# Reading the interface of a minibinder against a protein-tyrosine-phosphatase

The starting design is a helical, 65-residue minibinder that sits with its second and third helices against a protein-tyrosine-phosphatase from Synergistales.

Target sequence: MPKMLFVCSGNTCRSPMAAALMKKALKERGIEGWTVSSAGLMAVPGIPASENAKKALLEDHGLKIDDHLSRTVDLSMVAEHDYVIAMTLRHAQWLISRFGQHKDKIYFIGELLSDEVKDAVAEYLSAKDPYSLRYMRLYEEKIKPYEVEDPYGSDLEVYKKVAGQIWQYCCKIADLIKNEGHLPPKTL

Starting design: QKLTLKQMEERIEEAFENADEDDEFMKEMKKAYEKRKEAALKSNDEELSEEFILAVKFFYYFFLN

The two are predicted to dock like this:
Amino acid sequence: MPKMLFVCSGNTCRSPMAAALMKKALKERGIEGWTVSSAGLMAVPGIPASENAKKALLEDHGLKIDDHLSRTVDLSMVAEHDYVIAMTLRHAQWLISRFGQHKDKIYFIGELLSDEVKDAVAEYLSAKDPYSLRYMRLYEEKIKPYEVEDPYGSDLEVYKKVAGQIWQYCCKIADLIKNEGHLPPKTL
Amino acid sequence: QKLTLKQMEERIEEAFENADEDDEFMKEMKKAYEKRKEAALKSNDEELSEEFILAVKFFYYFFLN
């Protein structure tokens, strides 16, 4: 049974919303046998999803995440999941840095949405000097537009916008799964 | 809410002050940021000022988002 793990920083906003929205996108397409969960890079364990994350999902998507409790990503979680999907490039880099033996299952979410982004991410991750102007421009132009903005501390309308963005991404990912049975392999 | 360039600089510099001593990403970020800031401040070169603006936006969104 394929296992998918969404990862953000705190596991109270972006990744719990992503996990719930991904389950909905799979269910709408009749896709069964997948598990979807979430974790955070720097999570305080046992914290509920933020109030605005709960409201945004309920009001716009009919989903309840009231039972969610935050947890910190670790090696056993990464090892047991088939796909680890980070909400930003930095989140993906952090995961690859700490869990390098599992790098082939760790994605920045944008890699799944566009071949251009996938190629840009591969180029960026291979950089010897990622703080050069070339790589800062590569990030700004090709990668940043696909990153999921951190809504923490913002009003409900920002959370709804972020949830809507995540929903569009989850629908595209669910379409890939419906057509192929799996996510695309990482490009070397 | 849209931050000004100056507000982004302030948040980046706060992140440097609050970073763990063993955070190698933050050390590399700080070194690159300070080098470009110093170059822009010492120069009337418009290209160096534009390069610093790009770096401020990059460090804010890449590391603090």

On binder helix 3, Phe58 and Phe62 lie against target Tyr124 and Tyr139, while Leu54 and Ala55 cover target Met136. Helix 2 brings Glu28, Ala32 and Arg36 up to the target loop carrying Tyr131, and the binder's terminal Asn65 reaches target Glu149 and Asp150.

All structures and outcomes here are computed predictions, with no affinity measurements behind them. Each variant is made from, and compared with, the best design so far, called the incumbent.

## Helix 3 and its neighbours around target Tyr131 to Lys144

Q: What does K57R do on binder helix 3?

A: It is predicted to be beneficial and becomes the incumbent. Lys57 has no steady partner, whereas Arg57 forms a salt bridge with target Glu140. The longer reach and broad charged end of arginine probably help, enough to offset the nearby positive charge of target Lys144.

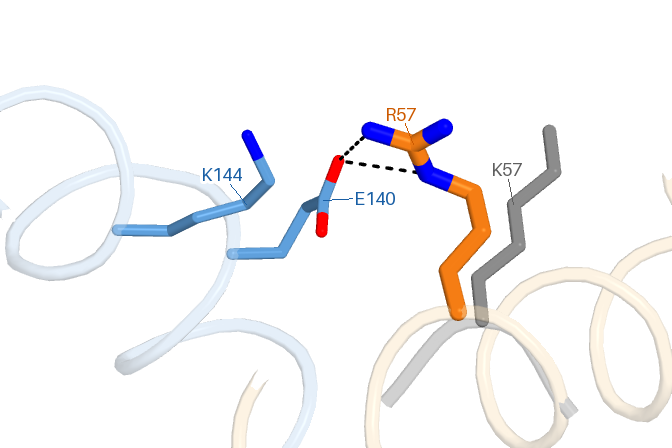
K57R beside target Glu140 and Lys144, with the old side chain gray, the new one orange and target residues blue. Each close-up shows one of several predicted models, with close polar atoms joined by dashes; only those that persist from model to model count as bonds in the text.

Q: How does F58M+F63W fare on the same helix?

A: The variant is predicted to bind far more weakly and is dropped. In the incumbent, Phe58 nestles among target Tyr124, Tyr131, Met136 and Tyr139, and Phe63 touches target Tyr131. The variant cannot be placed reliably. Losing the well-surrounded ring at 58 is a plausible cause, but the two mutations are not separated.

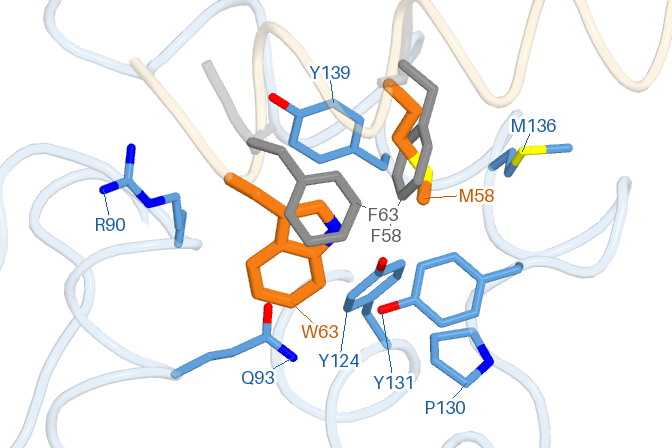
F58M+F63W with target Arg90, Tyr124, Tyr131, Met136 and Tyr139.

Q: What happens with L54F, a turn earlier in the helix?

A: It is predicted to be strongly deleterious, so leucine stays. Leu54 rests on target Met136, Arg137 and Glu140. With phenylalanine, no trustworthy arrangement of the complex emerges, so contacts cannot explain why the ring does badly in this background.

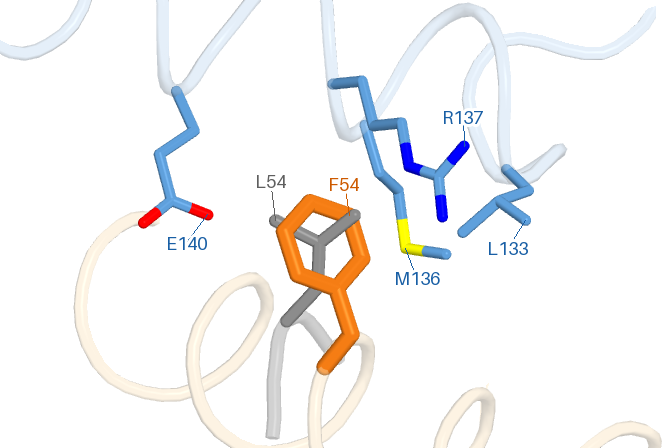
L54F with target Leu133, Met136, Arg137 and Glu140.

Q: What about Y61R, toward the end of helix 3?

A: Predicted binding is much weaker, and the incumbent stands. Binder Tyr61 lies against target Tyr139 and Lys144. The variant's position is uncertain, but trading an aromatic ring for a positive charge beside that lysine could both cost packing and add repulsion.

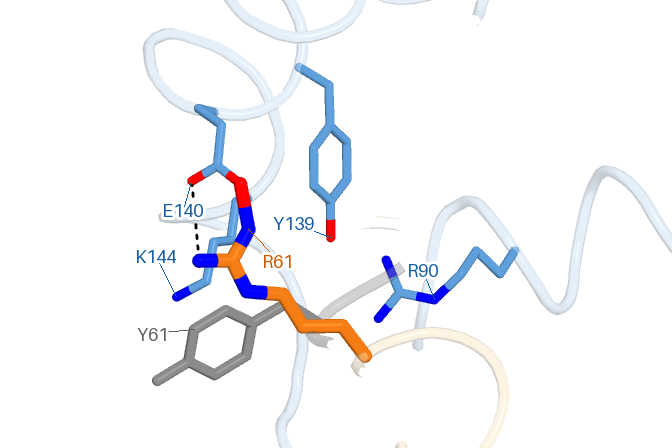
Y61R with target Tyr139, Glu140 and Lys144.

Q: How does M29L on binder helix 2 compare?

A: It is predicted to be neutral and is not kept. Methionine and leucine both touch target Tyr131, suggesting that either medium-sized hydrophobic side chain can serve.

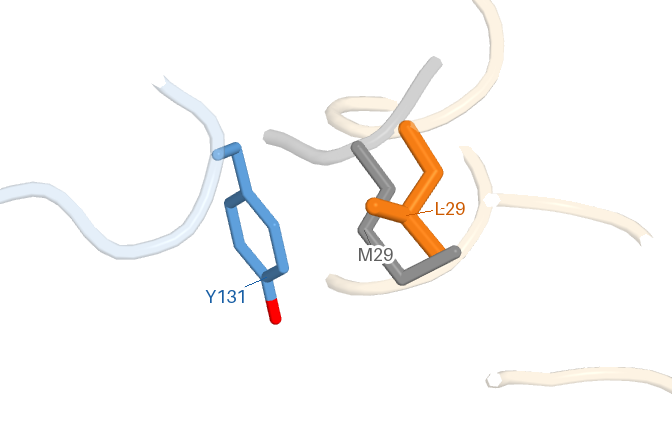
M29L beside target Tyr131.

Q: What comes of M29F+Y61W+F62E, spanning both helices?

A: The combination is predicted to be strongly deleterious and is discarded. Binder Met29 and Tyr61 have the contacts just described, while Phe62 presses on target Leu89, Arg90 and Tyr139 and hydrogen-bonds to that arginine through its backbone. No dependable model of the new complex results. A carboxylate in place of the Phe62 ring may be costly, though either enlarged side chain could also contribute.

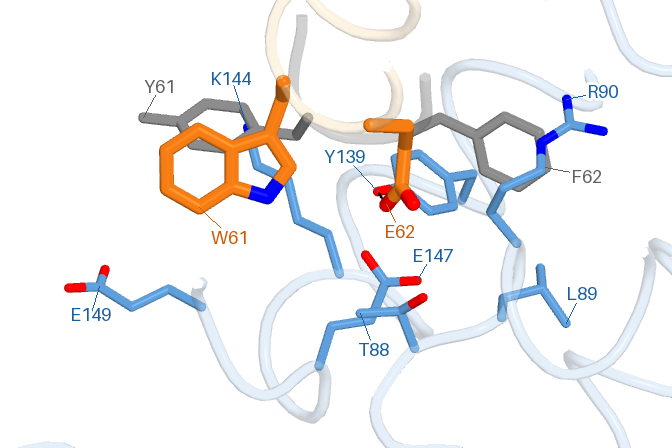
Y61W+F62E with target Leu89, Arg90, Tyr139 and Lys144.

Q: What is the effect of adding a hydroxyl with F58Y?

A: The variant is predicted to bind far more weakly, so Phe58 remains. Its ring is surrounded by target Tyr124, Tyr131, Met136 and Tyr139, while the tyrosine variant finds no convincing placement. The site may have little room for a polar group that must shed water to enter.

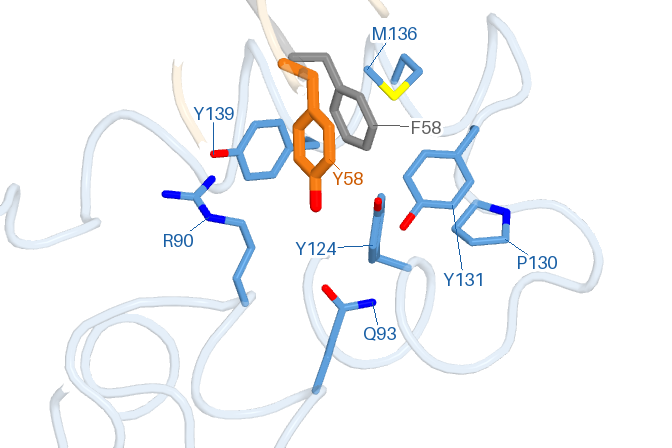
F58Y among target Tyr124, Tyr131, Met136 and Tyr139.

Q: How does helix 3 respond to L54E+A55G+F63Y?

A: This set is predicted to be highly deleterious and is left behind. Originally, binder Leu54 and Ala55 share target Met136, and Phe63 meets target Tyr131; the new contacts cannot be read with confidence. Glu54 might repel target Glu140, and glycine might loosen the helix, but no single mutation can be blamed.

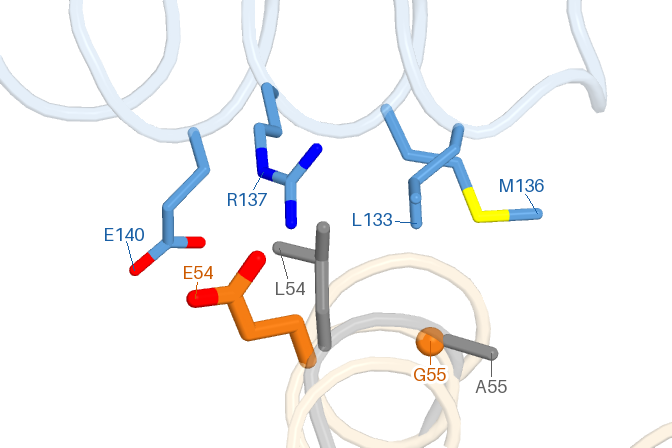
L54E+A55G laid onto the earlier design's pose, with target Leu133, Met136, Arg137 and Glu140.

## Around target Arg90 and the Tyr131 loop

Q: What does F25E+R36F do on helix 2?

A: The variant is predicted to bind more tightly and takes over as incumbent. Phe25 leaned on target Tyr131, whereas Glu25 makes a salt bridge with target Arg90. Position 36 exchanges a hydrogen bond to the target Tyr131 backbone for nonpolar contact with target Leu133 and Met136. Binder Phe59 also comes to rest on Tyr131. Both new side chains seem to suit their partners, but their shares of the gain are unknown.

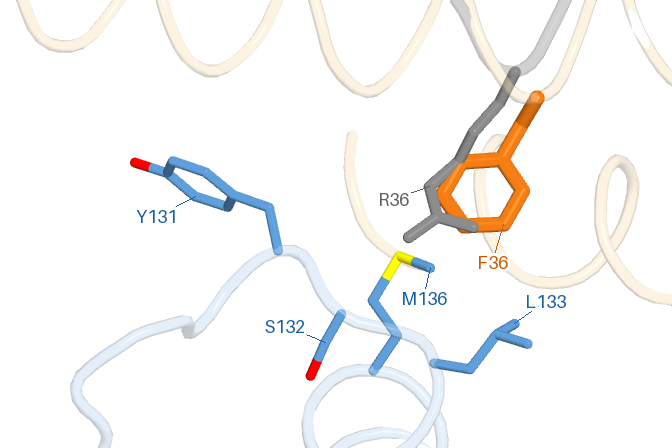
R36F with target Tyr131, Leu133 and Met136.

Q: And F63M, near the binder's C-terminus?

A: It is predicted to be beneficial and is carried forward. Phe63 contacts target Arg90 and Tyr131, while Met63 only grazes Arg90. Elsewhere, binder Phe62 gains target Gln93, and the Asn65 backbone hydrogen-bonds to target Arg14. A slimmer, flexible side chain may let its neighbours settle more closely.

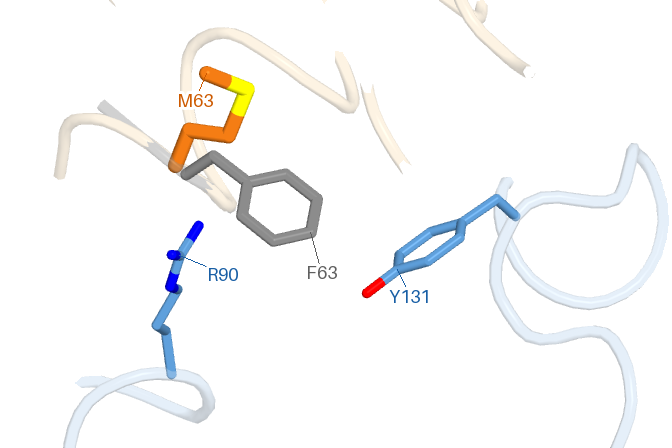
F63M with target Arg90 and Tyr131.

Q: What follows from removing a helix 2 charge with E28L?

A: The mutation is predicted to be neutral, and Glu28 stays. Either side chain lies against target Tyr131, so that contact probably does not depend on charge. Binder Arg57 also ends up near the like charge of target Lys144.

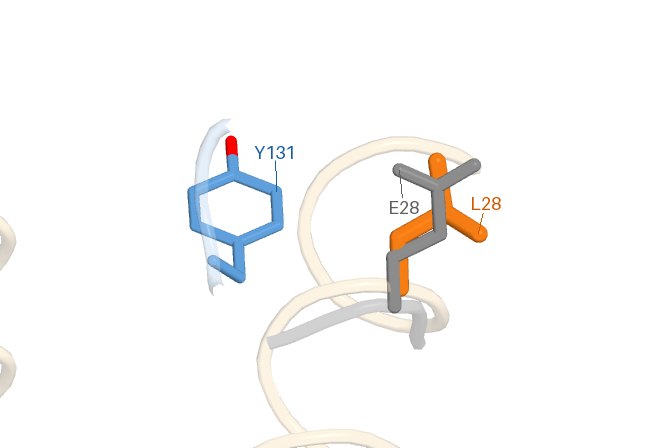
E28L beside target Tyr131.

## The target's Met136 helix and the interface rim

Q: How does L54Y on binder helix 3 fare?

A: It is predicted to be deleterious and is not adopted. Tyr54 touches target Met136, Arg137 and Glu140 just as leucine does, and binder Phe59 gains contact with that methionine. These contacts do not explain the loss.

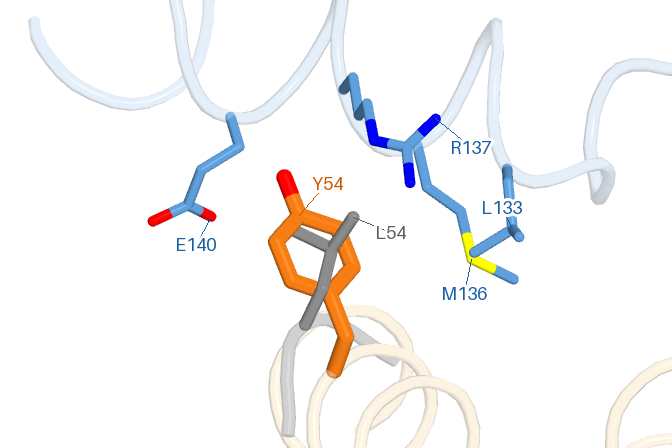
L54Y with target Met136, Arg137 and Glu140.

Q: What about A55R at the next position?

A: Predicted binding is about the same, so alanine is retained. Ala55 touches only target Met136; Arg55 adds target Leu133 and a hydrogen bond to the target Tyr131 backbone. Binder Leu54 and Phe59 gain packing too. However, binder Gln1 and Glu25 lose hydrogen bonds, Phe36 leaves target Leu133, and Arg57 nears target Lys144. The gains and losses may cancel.

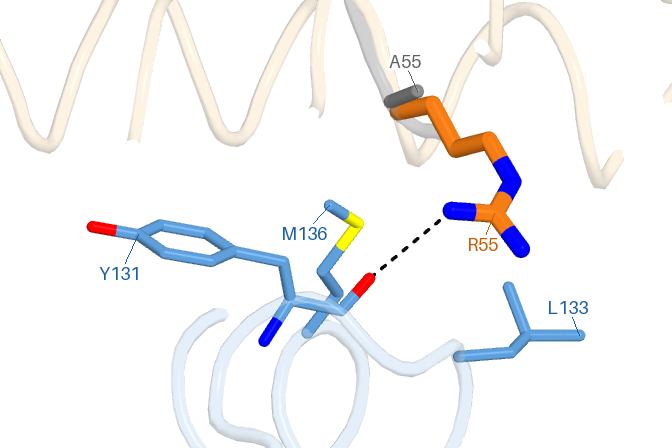
A55R with target Tyr131, Leu133 and Met136.

Q: What does Q1S change at the binder's N-terminus?

A: It is predicted to be neutral and is not taken up. Gln1 hydrogen-bonds to target Ser154 and Asp155 and touches target Val158, while Ser1 has no lasting contact. Binder Arg57 again approaches target Lys144. Hydrogen bonds at a chain end may be worth little, since water competes for them.

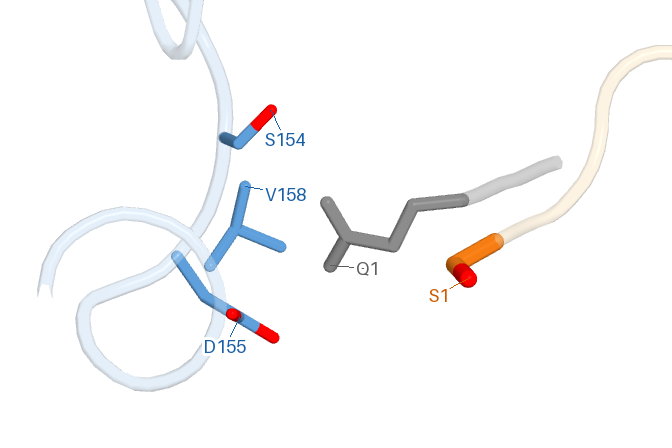
Q1S with target Ser154, Asp155 and Val158.

Q: How does L41E+L54F+Y61H, across helices 2 and 3, compare?

A: It is predicted to bind more tightly and becomes the incumbent. Position 41 has no steady target contact before or after. Phe54 keeps leucine's partners and adds target Leu133, while His61 keeps target Lys144 but gives up Tyr139. Binder Asp23 replaces Glu25 in the salt bridge to target Arg90, Phe62 gains target Tyr131, and Gln1 loses its bond to target Asp155.

L54F alone is predicted to be strongly deleterious in an earlier incumbent. Its effect therefore seems to depend on its companions or on the mutations adopted in between, and none of these three can take sole credit.

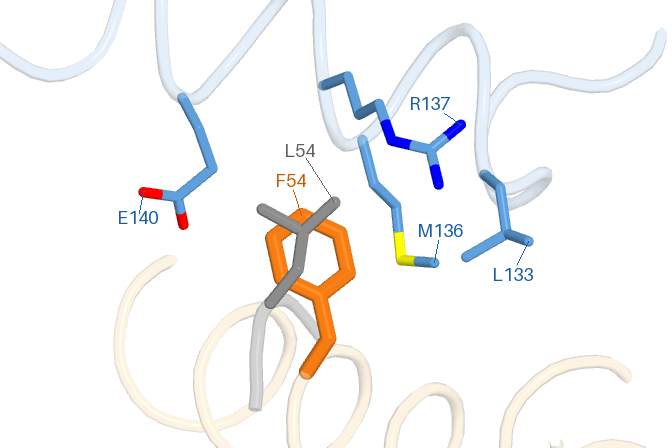
L54F with target Leu133, Met136, Arg137 and Glu140.

Q: What does F58Y do in this background?

A: It is again predicted to be deleterious, though less severely, and is dropped. Tyr58 keeps phenylalanine's contacts with target Tyr131, Met136 and Tyr139 and adds a hydrogen bond to target Tyr124, but binder Ala55 loses Met136. The new bond apparently does not repay the cost of accommodating the hydroxyl.

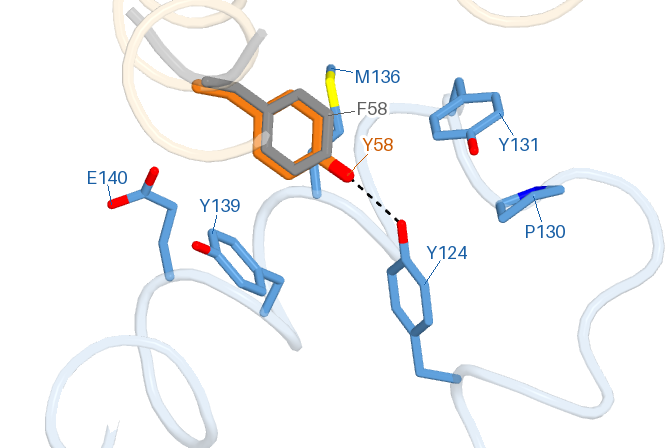
F58Y with target Tyr124, Tyr131, Met136 and Tyr139.

Q: What is the result of F36M on helix 2?

A: It is predicted to be neutral, leaving Phe36 in place. The ring covers target Leu133 and Met136, whereas methionine reaches only Leu133. Binder Phe59 picks up target Met136, which may compensate.

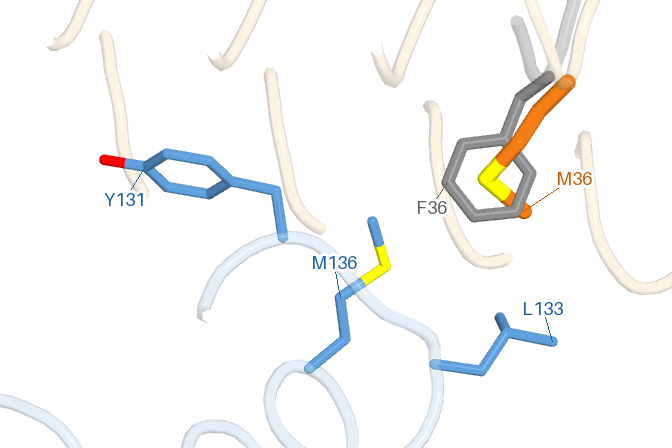
F36M with target Tyr131, Leu133 and Met136.

Q: How does F59I on helix 3 turn out?

A: The variant is predicted to bind more weakly and is set aside. Phe59 rests against target Tyr131, but Ile59 makes no consistent contact. The shorter, branched side chain probably cannot reach the tyrosine ring.

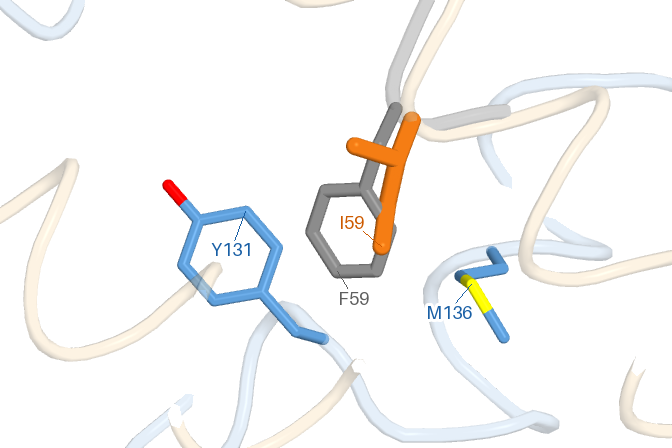
F59I with target Tyr131 and Met136.

## The whole interface

The best design carries F25E+R36F+L41E+L54F+K57R+Y61H+F63M. It is predicted to bind far more tightly than the start, and its interface is modelled with confidence.

Final design: QKLTLKQMEERIEEAFENADEDDEEMKEMKKAYEKFKEAAEKSNDEELSEEFIFAVRFFYHFMLN

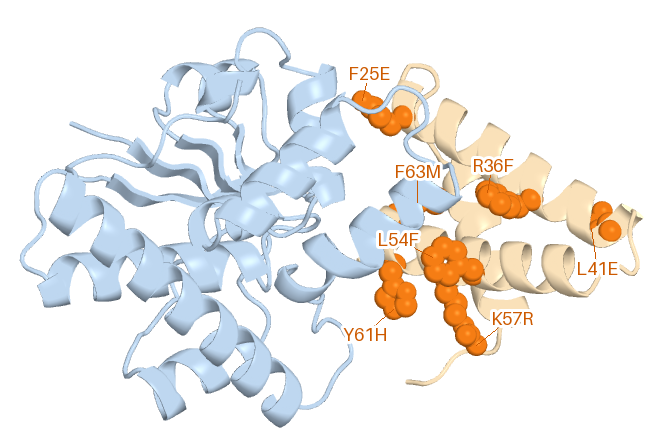
The final complex, with the target pale blue, the binder pale orange and side chains that differ from the start as orange spheres.

The predictions favor a nonpolar, aromatic core on binder helix 3. Phe58 lies among target Tyr131, Met136 and Tyr139, Phe59 meets Tyr131, and Phe62 spans from target Leu89, Arg90 and Gln93 to the tyrosine cluster. Beside this core, target Leu133 and Met136 suit hydrophobic partners: phenylalanine or methionine at binder position 36, and leucine or, depending on context, phenylalanine at 54.

At the edges, the predictions favor designs with acidic residues near target Arg90. In the final model, binder Asp23 pairs with target Arg90 and Arg98, while Glu25 hydrogen-bonds to target Ser97. At the C-terminus, binder Asn65 bonds to target Arg14 and Asp150. Arginine at 57 and methionine at 63 are each favored when introduced, although neither is among the final steady contacts. Binder positions 1, 28, 29 and 55 tolerate the single mutations tried.

The predictions argue against tyrosine at 58 or 54, isoleucine at 59, and arginine at 61, where tyrosine or histidine can lie against target Lys144. Removing the ring at 58 or 62 also looks best avoided, though that evidence comes only from combined mutations.